Nanobody design against archaeal nascent polypeptide-associated complex protein

Target: MMGMNPRQMKKLMRQMGIKMEELEGVREVVIRLENREIILRDPAVTVITAQGEKSYQIVPGSEEVRQTLNISEEDIKLVMEQAGVDYDTARKALEETKGDLAEAILKLQE

Starting nanobody, the binder, numbered sequentially along its chain: QVQLQESGGGLVQPGGSLRLSCAASGSLSNVQFLGWYRQAPGKQREPVAISPPFLGNVYAEPVKGRFTISRDNAQNKVYLQMNSLKPEDTAVYYCWLLEFGAPGASWGQGTQVTVSS

This is the structural model for those sequences.
Amino acid sequence: MMGMNPRQMKKLMRQMGIKMEELEGVREVVIRLENREIILRDPAVTVITAQGEKSYQIVPGSEEVRQTLNISEEDIKLVMEQAGVDYDTARKALEETKGDLAEAILKLQE
Amino acid sequence: QVQLQESGGGLVQPGGSLRLSCAASGSLSNVQFLGWYRQAPGKQREPVAISPPFLGNVYAEPVKGRFTISRDNAQNKVYLQMNSLKPEDTAVYYCWLLEFGAPGASWGQGTQVTVSS
Repeated sequence: MMGMNPRQMKKLMRQMGIKMEELEGVREVVIRLENREIILRDPAVTVITAQGEKSYQIVPGSEEVRQTLNISEEDIKLVMEQAGVDYDTARKALEETKGDLAEAILKLQE
Repeated sequence: QVQLQESGGGLVQPGGSLRLSCAASGSLSNVQFLGWYRQAPGKQREPVAISPPFLGNVYAEPVKGRFTISRDNAQNKVYLQMNSLKPEDTAVYYCWLLEFGAPGASWGQGTQVTVSS
């Protein structure tokens, strides 16, 4: 009997100028980092607005991390020079060795 | 469900200060909102302070500049620092919190604050 049900609580928050909105139909949230992506599947997403500012609260259904290789043009050129191969071959070797320059060169010299 | 218990209320003279404490039975790590409300005899409950997630704290107009909400995640406590108290601040003060995904807020039993000469 004591306390607040969800309706009373939302009323209290609205009296203070706070809005809480649950986004419908969100399939995924992607957080893109320098070397990877974090993919949050089927998340519950709530937007909170207070004093003209927003925050996003995300509860994922599941989480997946994908590595995004950041292969520089300088590394590709070095593999081309050291292994005597063309651009596409050098790039492919670097992708297969996850950006490891020495391994890519060694792999191509076999 | 997190259980809450307020303490720190009492009798204080106008212009005085009190610090209310709210002990939570569990971790505050899953808390979306936390706050304080008050109810004076014969009056409707009113919000005092609300801490939204990752945004600035929000205060009711009558207490702005005088009251400060804070939390201690290590001790699982919520605080309300009340300065420059006035007779109008006399009420039972309740802490509350809303956990992520919960259908409603958890709240305590209240602590009496009386501001009088």

Every structure and binding outcome here comes from computation, and none from measurement.

1. What does the binder swap Gln32→Leu do to the starting design? Prediction: Affinity is essentially unchanged. Gln32 only grazes the target, whereas leucine rests against target Ile48 and Gln57, and binder Phe100 reaches target Val59. The added contact brings no clear benefit, so the start remains the working design.

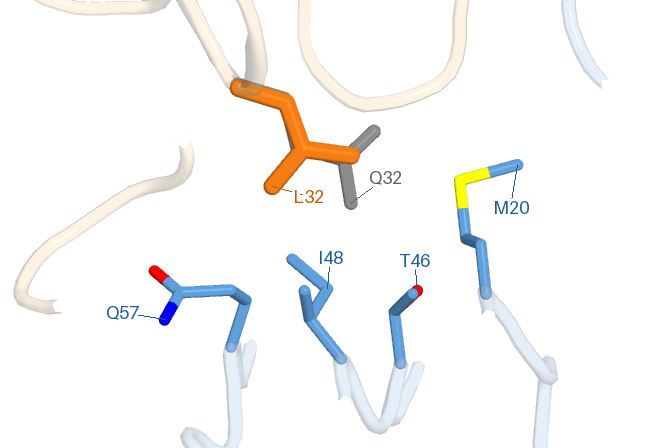
Gln32→Leu beside target Met20, Thr46, Ile48 and Gln57, with the old side chain gray, the new one orange and the target blue. Throughout, dashed lines are the polar contacts of just the one model drawn; the text follows the consensus of the predictions, so the two can differ.

2. How does Phe33→Leu + Asn57→Thr + Tyr59→Ser fare? Prediction: The modelled interaction gets weaker. In CDR1, Leu33 keeps target Met13 and Met20 but loses Ile18 and Ile48, and binder Leu55 also leaves Ile48. Positions 57 and 59 stay peripheral. Thinner hydrophobic contact may outweigh a new hydrogen bond from binder Gln32 to target Thr46. The swaps are dropped.

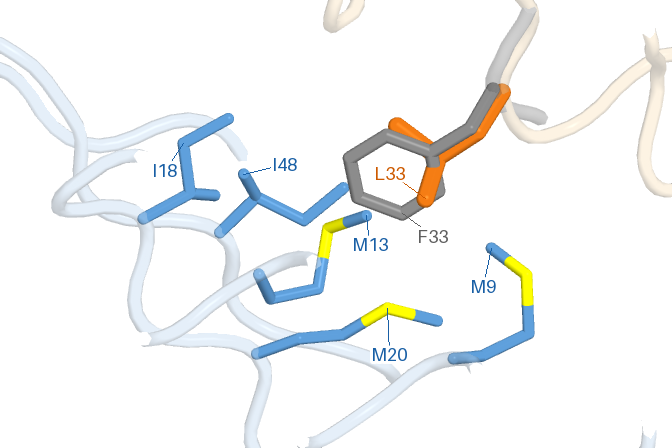
Phe33→Leu among target Met13, Ile18, Met20 and Ile48.

3. What about Phe33→Leu + Pro53→Ala + Phe54→Gly? Prediction: This design comes out ahead in the prediction. Leu33 now holds target Ile48 along with Met13 and Met20. In CDR2, Ala53 gives up Ile48 but keeps the backbone hydrogen bond to target Ser55, and the discarded Phe54 ring had little contact. Binder Gln32 bonds to target Thr46. A more pliable CDR2 may fit the target's strand better, though no swap is isolated. This becomes the working design.

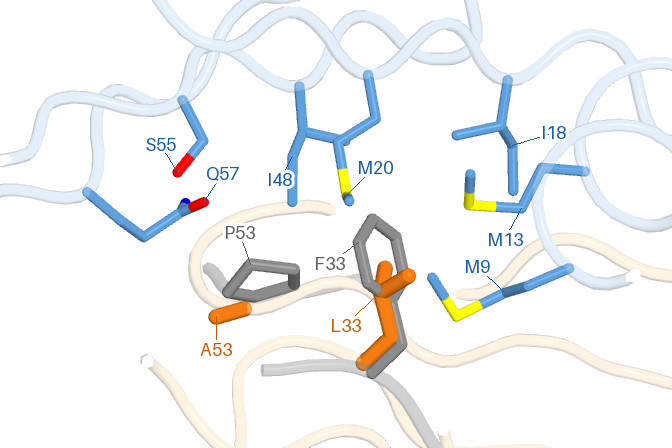
Phe33→Leu and Pro53→Ala with target Met13, Met20, Ile48, Ser55 and Gln57.

4. What does Gln32→Leu do in this background? Prediction: The swap is predicted to strengthen binding. It trades the hydrogen bond to target Thr46 for nonpolar contact with Met20, Thr46, Ile48 and Gln57 on the target's strands. Leucine covers more than it did in design 1, suggesting that its value depends on its neighbors. Leu32 joins the working design.

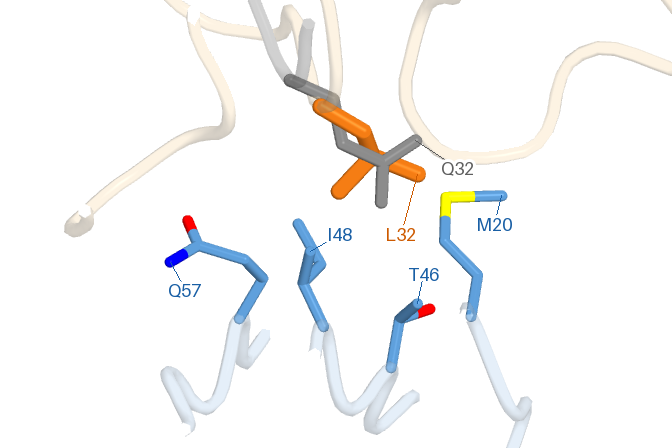
Gln32→Leu against target Met20, Thr46, Ile48 and Gln57.

5. Does Phe100→Pro + Gly101→Leu + Gly104→Asn in CDR3 change anything? Prediction: Affinity holds about level. Phe100 spans target Ala44, Thr46, Gln57 and Val59, of which proline keeps only Val59, and Leu101 adds little. Asn104 meets target Gly3 and Met4, while binder Ala105 gains a backbone hydrogen bond to Met4. Gains and losses may cancel, and the working design stands.

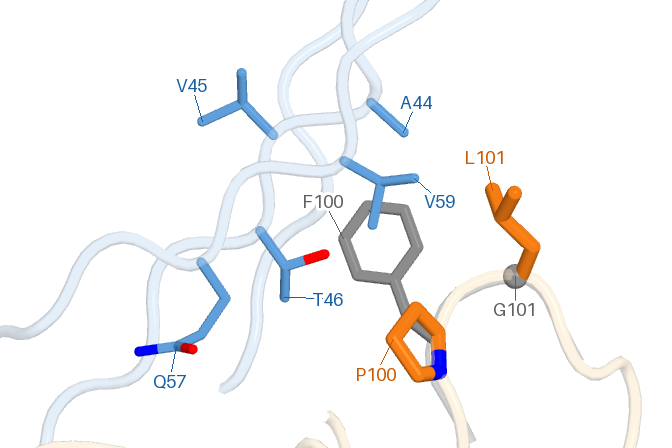
Phe100→Pro and Gly101→Leu near target Ala44, Thr46, Gln57 and Val59.

6. What follows from Gly54→Pro + Leu55→Phe + Tyr59→Phe? Prediction: Predicted affinity falls sharply. Phe55 touches the same target residues as leucine, and position 59 remains marginal. Pro54 leans on target Ser55, but binder Ala53 loses its backbone hydrogen bond there and its contact with target Gln57. A stiffer, bulkier loop may sit poorly against the strand. None of these swaps is kept.

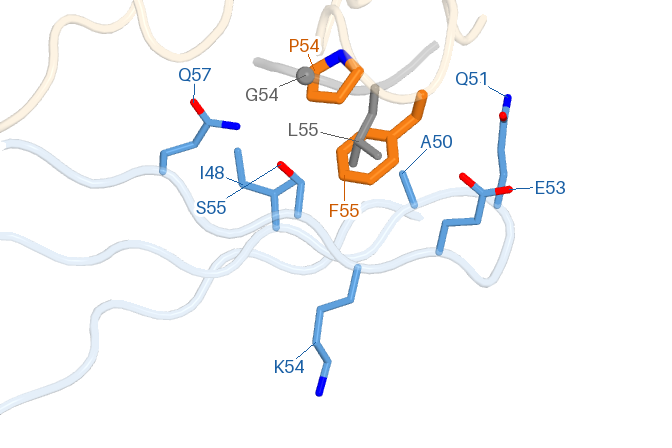
Leu55→Phe and Gly54→Pro beside target Ile48, Ala50, Glu53 and Ser55.

7. Does Asn57→Ala matter on its own? Prediction: The predicted effect is neutral. Both side chains merely brush target Gln51, so removing the amide appears to cost nothing. The working design stays as it is.

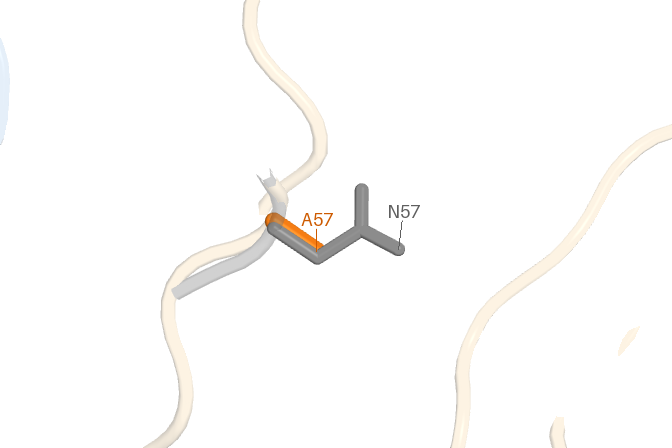
Asn57→Ala, with no target residue near enough to be drawn.

8. And Asn57→Ala + Glu99→Arg + Ala105→Pro? Prediction: Predicted affinity rises. Ala105 hardly reaches target Met9, whereas the proline ring nestles against Met4, Asn5, Pro6 and Met9, where the target's helix begins. Ala57 was neutral alone, and position 99 has no lasting contact before or after. Pro105 is thus the likeliest contributor, though the charge reversal could also matter. All three enter the working design.

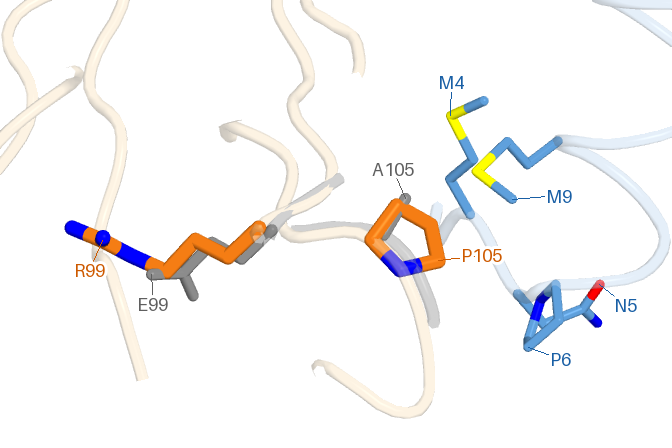
Ala105→Pro and Glu99→Arg, shown with target Met4, Asn5, Pro6 and Met9.

9. What is the effect of Gly54→Thr? Prediction: The modelled interaction gets weaker. Threonine makes a hydrogen bond to target Ser55, which glycine scarcely contacts, but binder Ala53 loses its backbone bonds to target Ser55 and Gln57. Glycine probably permits a loop shape that a branched residue disturbs, and it is retained.

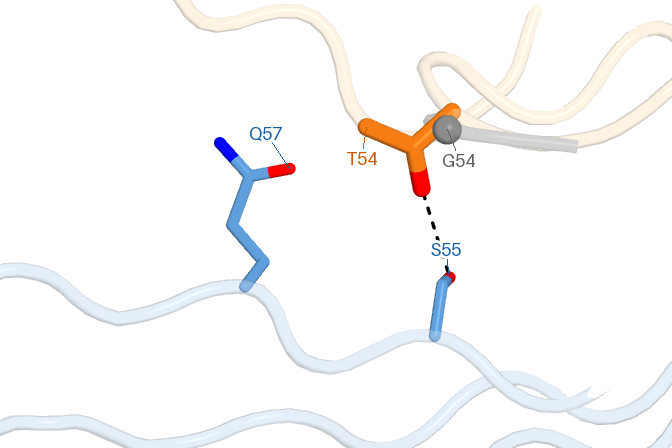
Gly54→Thr next to target Ser55 and Gln57.

10. How does Leu33→Glu + Tyr59→Leu + Phe100→Leu compare with the working design? Prediction: It comes out far behind in the prediction. Glu33 keeps target Met13 but loses Met20 and Ile48, Leu100 keeps only target Val59, and position 59 stays at the edge. Shrinking Phe100 was tolerated in design 5, so a charge in the hydrophobic patch is the main suspect. The swaps are discarded.

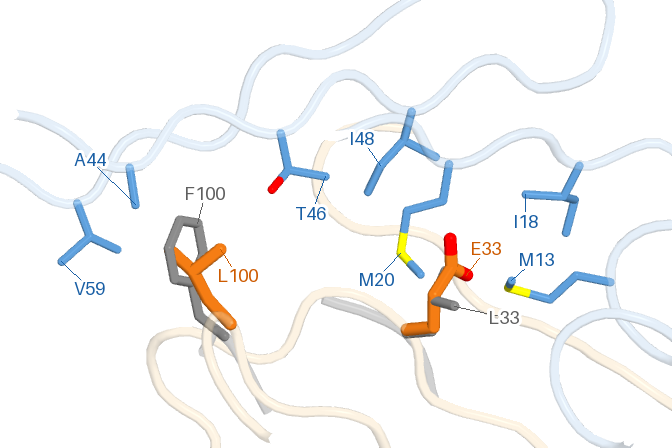
Leu33→Glu and Phe100→Leu with target Met13, Met20, Ile48 and Val59.

11. What happens with Leu33→Phe + Pro52→Leu + Leu55→Ile? Prediction: The predicted effect is strongly negative. Phe33 matches leucine's contacts, and Leu52 gains target Ile18. Ile55, however, loses target Thr49, Glu53 and Lys54, and binder Ala53 no longer rests on target Gln57. Branching near the backbone at 55, or losing proline at 52, may reshape CDR2. The working design is unchanged.

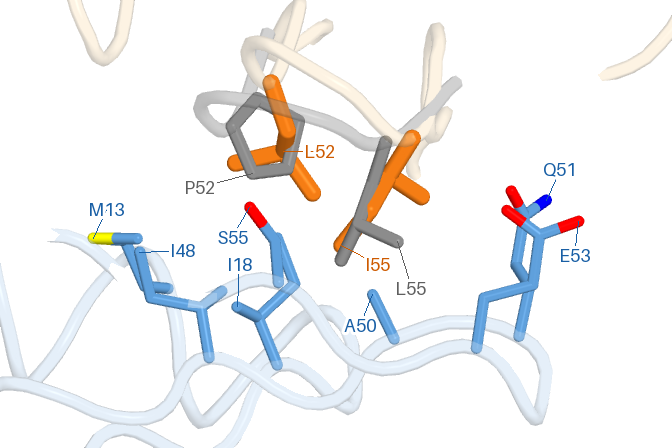
Leu55→Ile and Pro52→Leu near target Ile18, Ile48, Ala50, Glu53 and Ser55.

12. Does Leu34→Val + Pro103→Lys + Gly104→Asn shift the balance? Prediction: Modelled binding hardly moves. Position 34 stays off the interface, and 103 only skims target Pro6. Asn104 gains contact with Pro6, while binder Ala53 loses its backbone bond to target Gln57. These positions seem tolerant, and the swaps are not carried forward.

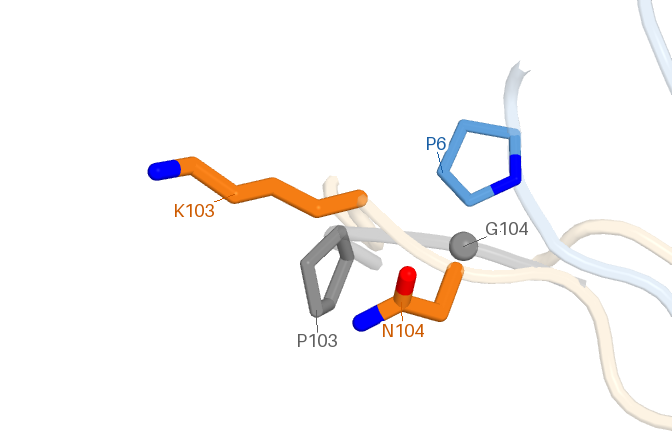
Gly104→Asn and Pro103→Lys beside target Pro6.

13. What comes of Leu34→Val + Phe100→Pro + Gly101→Leu? Prediction: Affinity stays much the same. Val34 makes no lasting contact. Pro100 keeps target Val59 but releases Ala44 and Gln57, and Leu101 takes over Ala44. The pair may partly stand in for the aromatic ring, but the working design keeps Phe100.

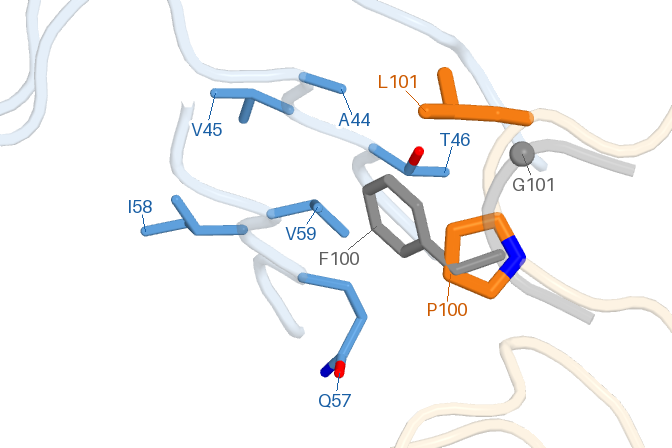
Phe100→Pro and Gly101→Leu against target Ala44, Gln57 and Val59.

14. How does Leu32→Glu + Ile50→Val + Pro105→Ile turn out? Prediction: The set is predicted to weaken binding. Glu32 forms a hydrogen bond to target Thr46 and touches Met20, but leaves Ile48 and Gln57. Ile105 loses target Met4 and Asn5, while Val50 keeps target Met16 and Ile18 and adds Met13. The losses at 32 and 105 could each be responsible. The set is dropped.

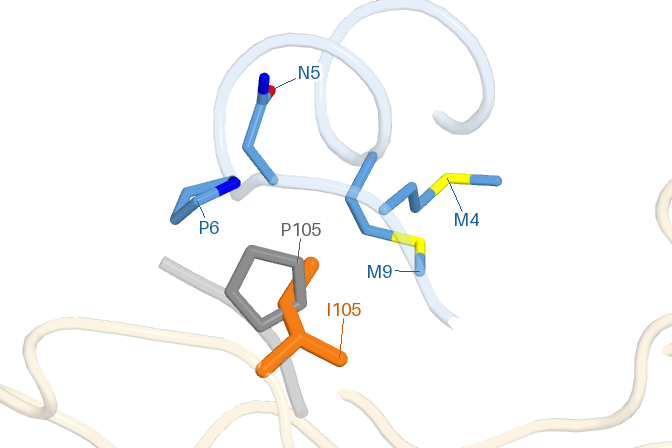
Pro105→Ile with target Met4, Asn5, Pro6 and Met9.

15. What does Leu55→Gly do alone? Prediction: Predicted affinity falls steeply. Leucine lies across the target's hairpin, touching Ile48, Thr49, Ala50, Glu53, Lys54 and Ser55, and glycine holds none of them. Binder Ala53 also loses its backbone hydrogen bonds, and binder Leu33 parts from target Ile48. Leu55 appears to anchor its neighbors as well as itself, and it stays.

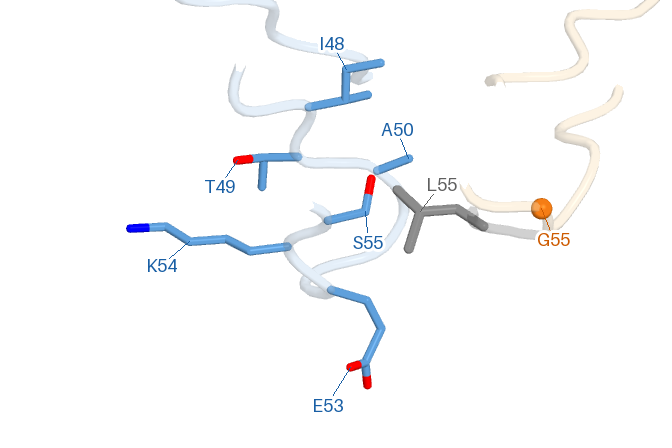
Leu55→Gly opposite target Ile48, Thr49, Ala50, Glu53, Lys54 and Ser55.

16. Where does Leu32→Ser + Leu33→Thr + Gly54→Arg land? Prediction: It comes out behind in the prediction. Ser32 forms hydrogen bonds to target Gln57 but gives up Thr46 and Ile48, and Thr33 hardly reaches target Met13, Met20 and Ile48. Arg54 adds little, and binder Ala53 loses target Gln57. Small polar side chains seem a poor substitute for nonpolar cover here. The working design stands.

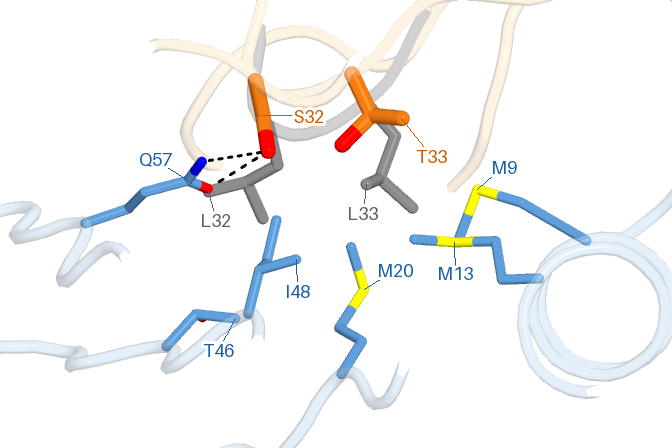
Leu32→Ser and Leu33→Thr facing target Met13, Met20, Thr46, Ile48 and Gln57.

17. What results from Leu55→Arg + Phe100→Pro + Pro105→Tyr? Prediction: The modelled interaction gets much weaker. Arg55 abandons the hairpin except for slight contact with target Ser55, and binder Leu32 and Leu33 both lose target Ile48. Tyr105 loses target Met4 and Asn5, and Pro100 holds only target Val59. Given design 15, removing Leu55 probably explains much of the drop. Nothing is carried forward.

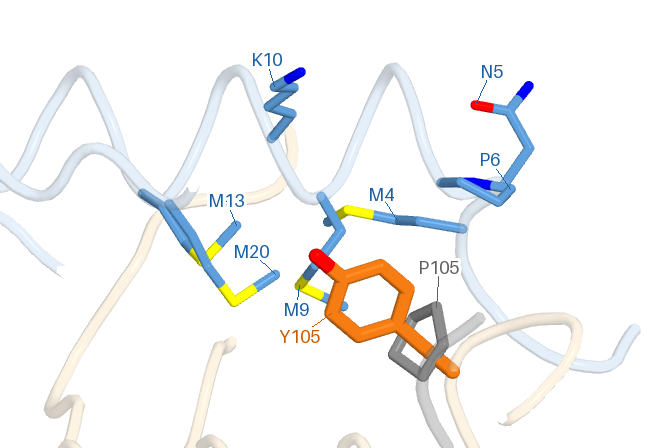
Pro105→Tyr near target Met4, Asn5, Pro6 and Met9.

18. What about Leu55→Phe + Gly56→Ser + Val58→Leu? Prediction: The predicted effect is negative. Phe55 retains leucine's contacts, Ser56 has no lasting ones, and Leu58 loses target Met16. Binder Leu32 and Leu33 lose target Ile48, and binder Ala53 its backbone bond to target Gln57. Extra bulk in CDR2 may displace neighboring residues, though no single swap can be blamed. The working design is kept.

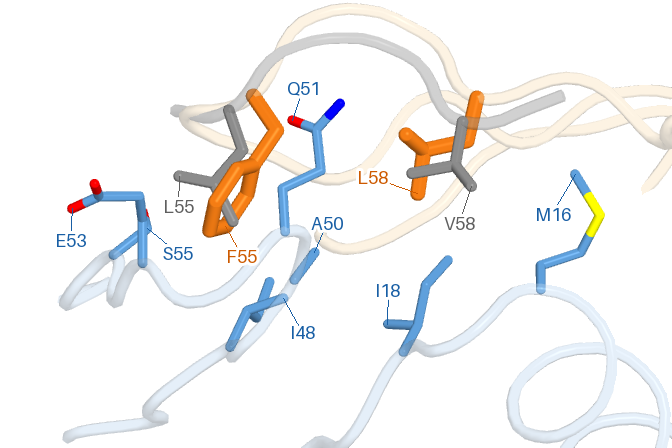
Leu55→Phe and Val58→Leu with target Met16, Ile18, Ile48, Ala50 and Gln51.

The best overall is design 8, which has a confidently modelled interface and is predicted to bind far more strongly than the start. It carries Gln32→Leu + Phe33→Leu + Pro53→Ala + Phe54→Gly + Asn57→Ala + Glu99→Arg + Ala105→Pro.

Final sequence: QVQLQESGGGLVQPGGSLRLSCAASGSLSNVLLLGWYRQAPGKQREPVAISPAGLGAVYAEPVKGRFTISRDNAQNKVYLQMNSLKPEDTAVYYCWLLRFGAPGPSWGQGTQVTVSS

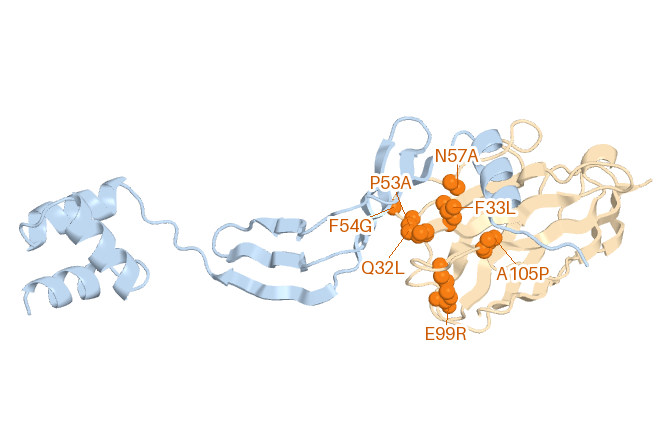
The whole final complex, with the target pale blue, the binder pale orange and the side chains that differ from the start as orange spheres.

For this target, the predictions favor nonpolar side chains that fit its methionine-rich helix and neighboring strands. Binder Leu55 on the hairpin is the clearest requirement, since every design replacing it falls behind. Leucines at binder positions 32 and 33 cover target Met13, Met20, Thr46 and Ile48. Small residues at 53 and 54, alanine and glycine, go with backbone hydrogen bonds to target Ser55 and Gln57, and compact Pro105 appears to suit the start of the helix. Binder Tyr37, Pro47, Ile50, Val58, Trp96, Leu98 and Trp107 supply further hydrophobic contact, though their individual worth is untested.

Binder positions 34, 57, 103 and 104 look tolerant, as do 100 and 101 when changed together. The predictions argue against polar or charged residues at 32 and 33, a side chain at 54, and any swap that gains a side-chain hydrogen bond at the cost of nonpolar cover or CDR2's backbone bonds.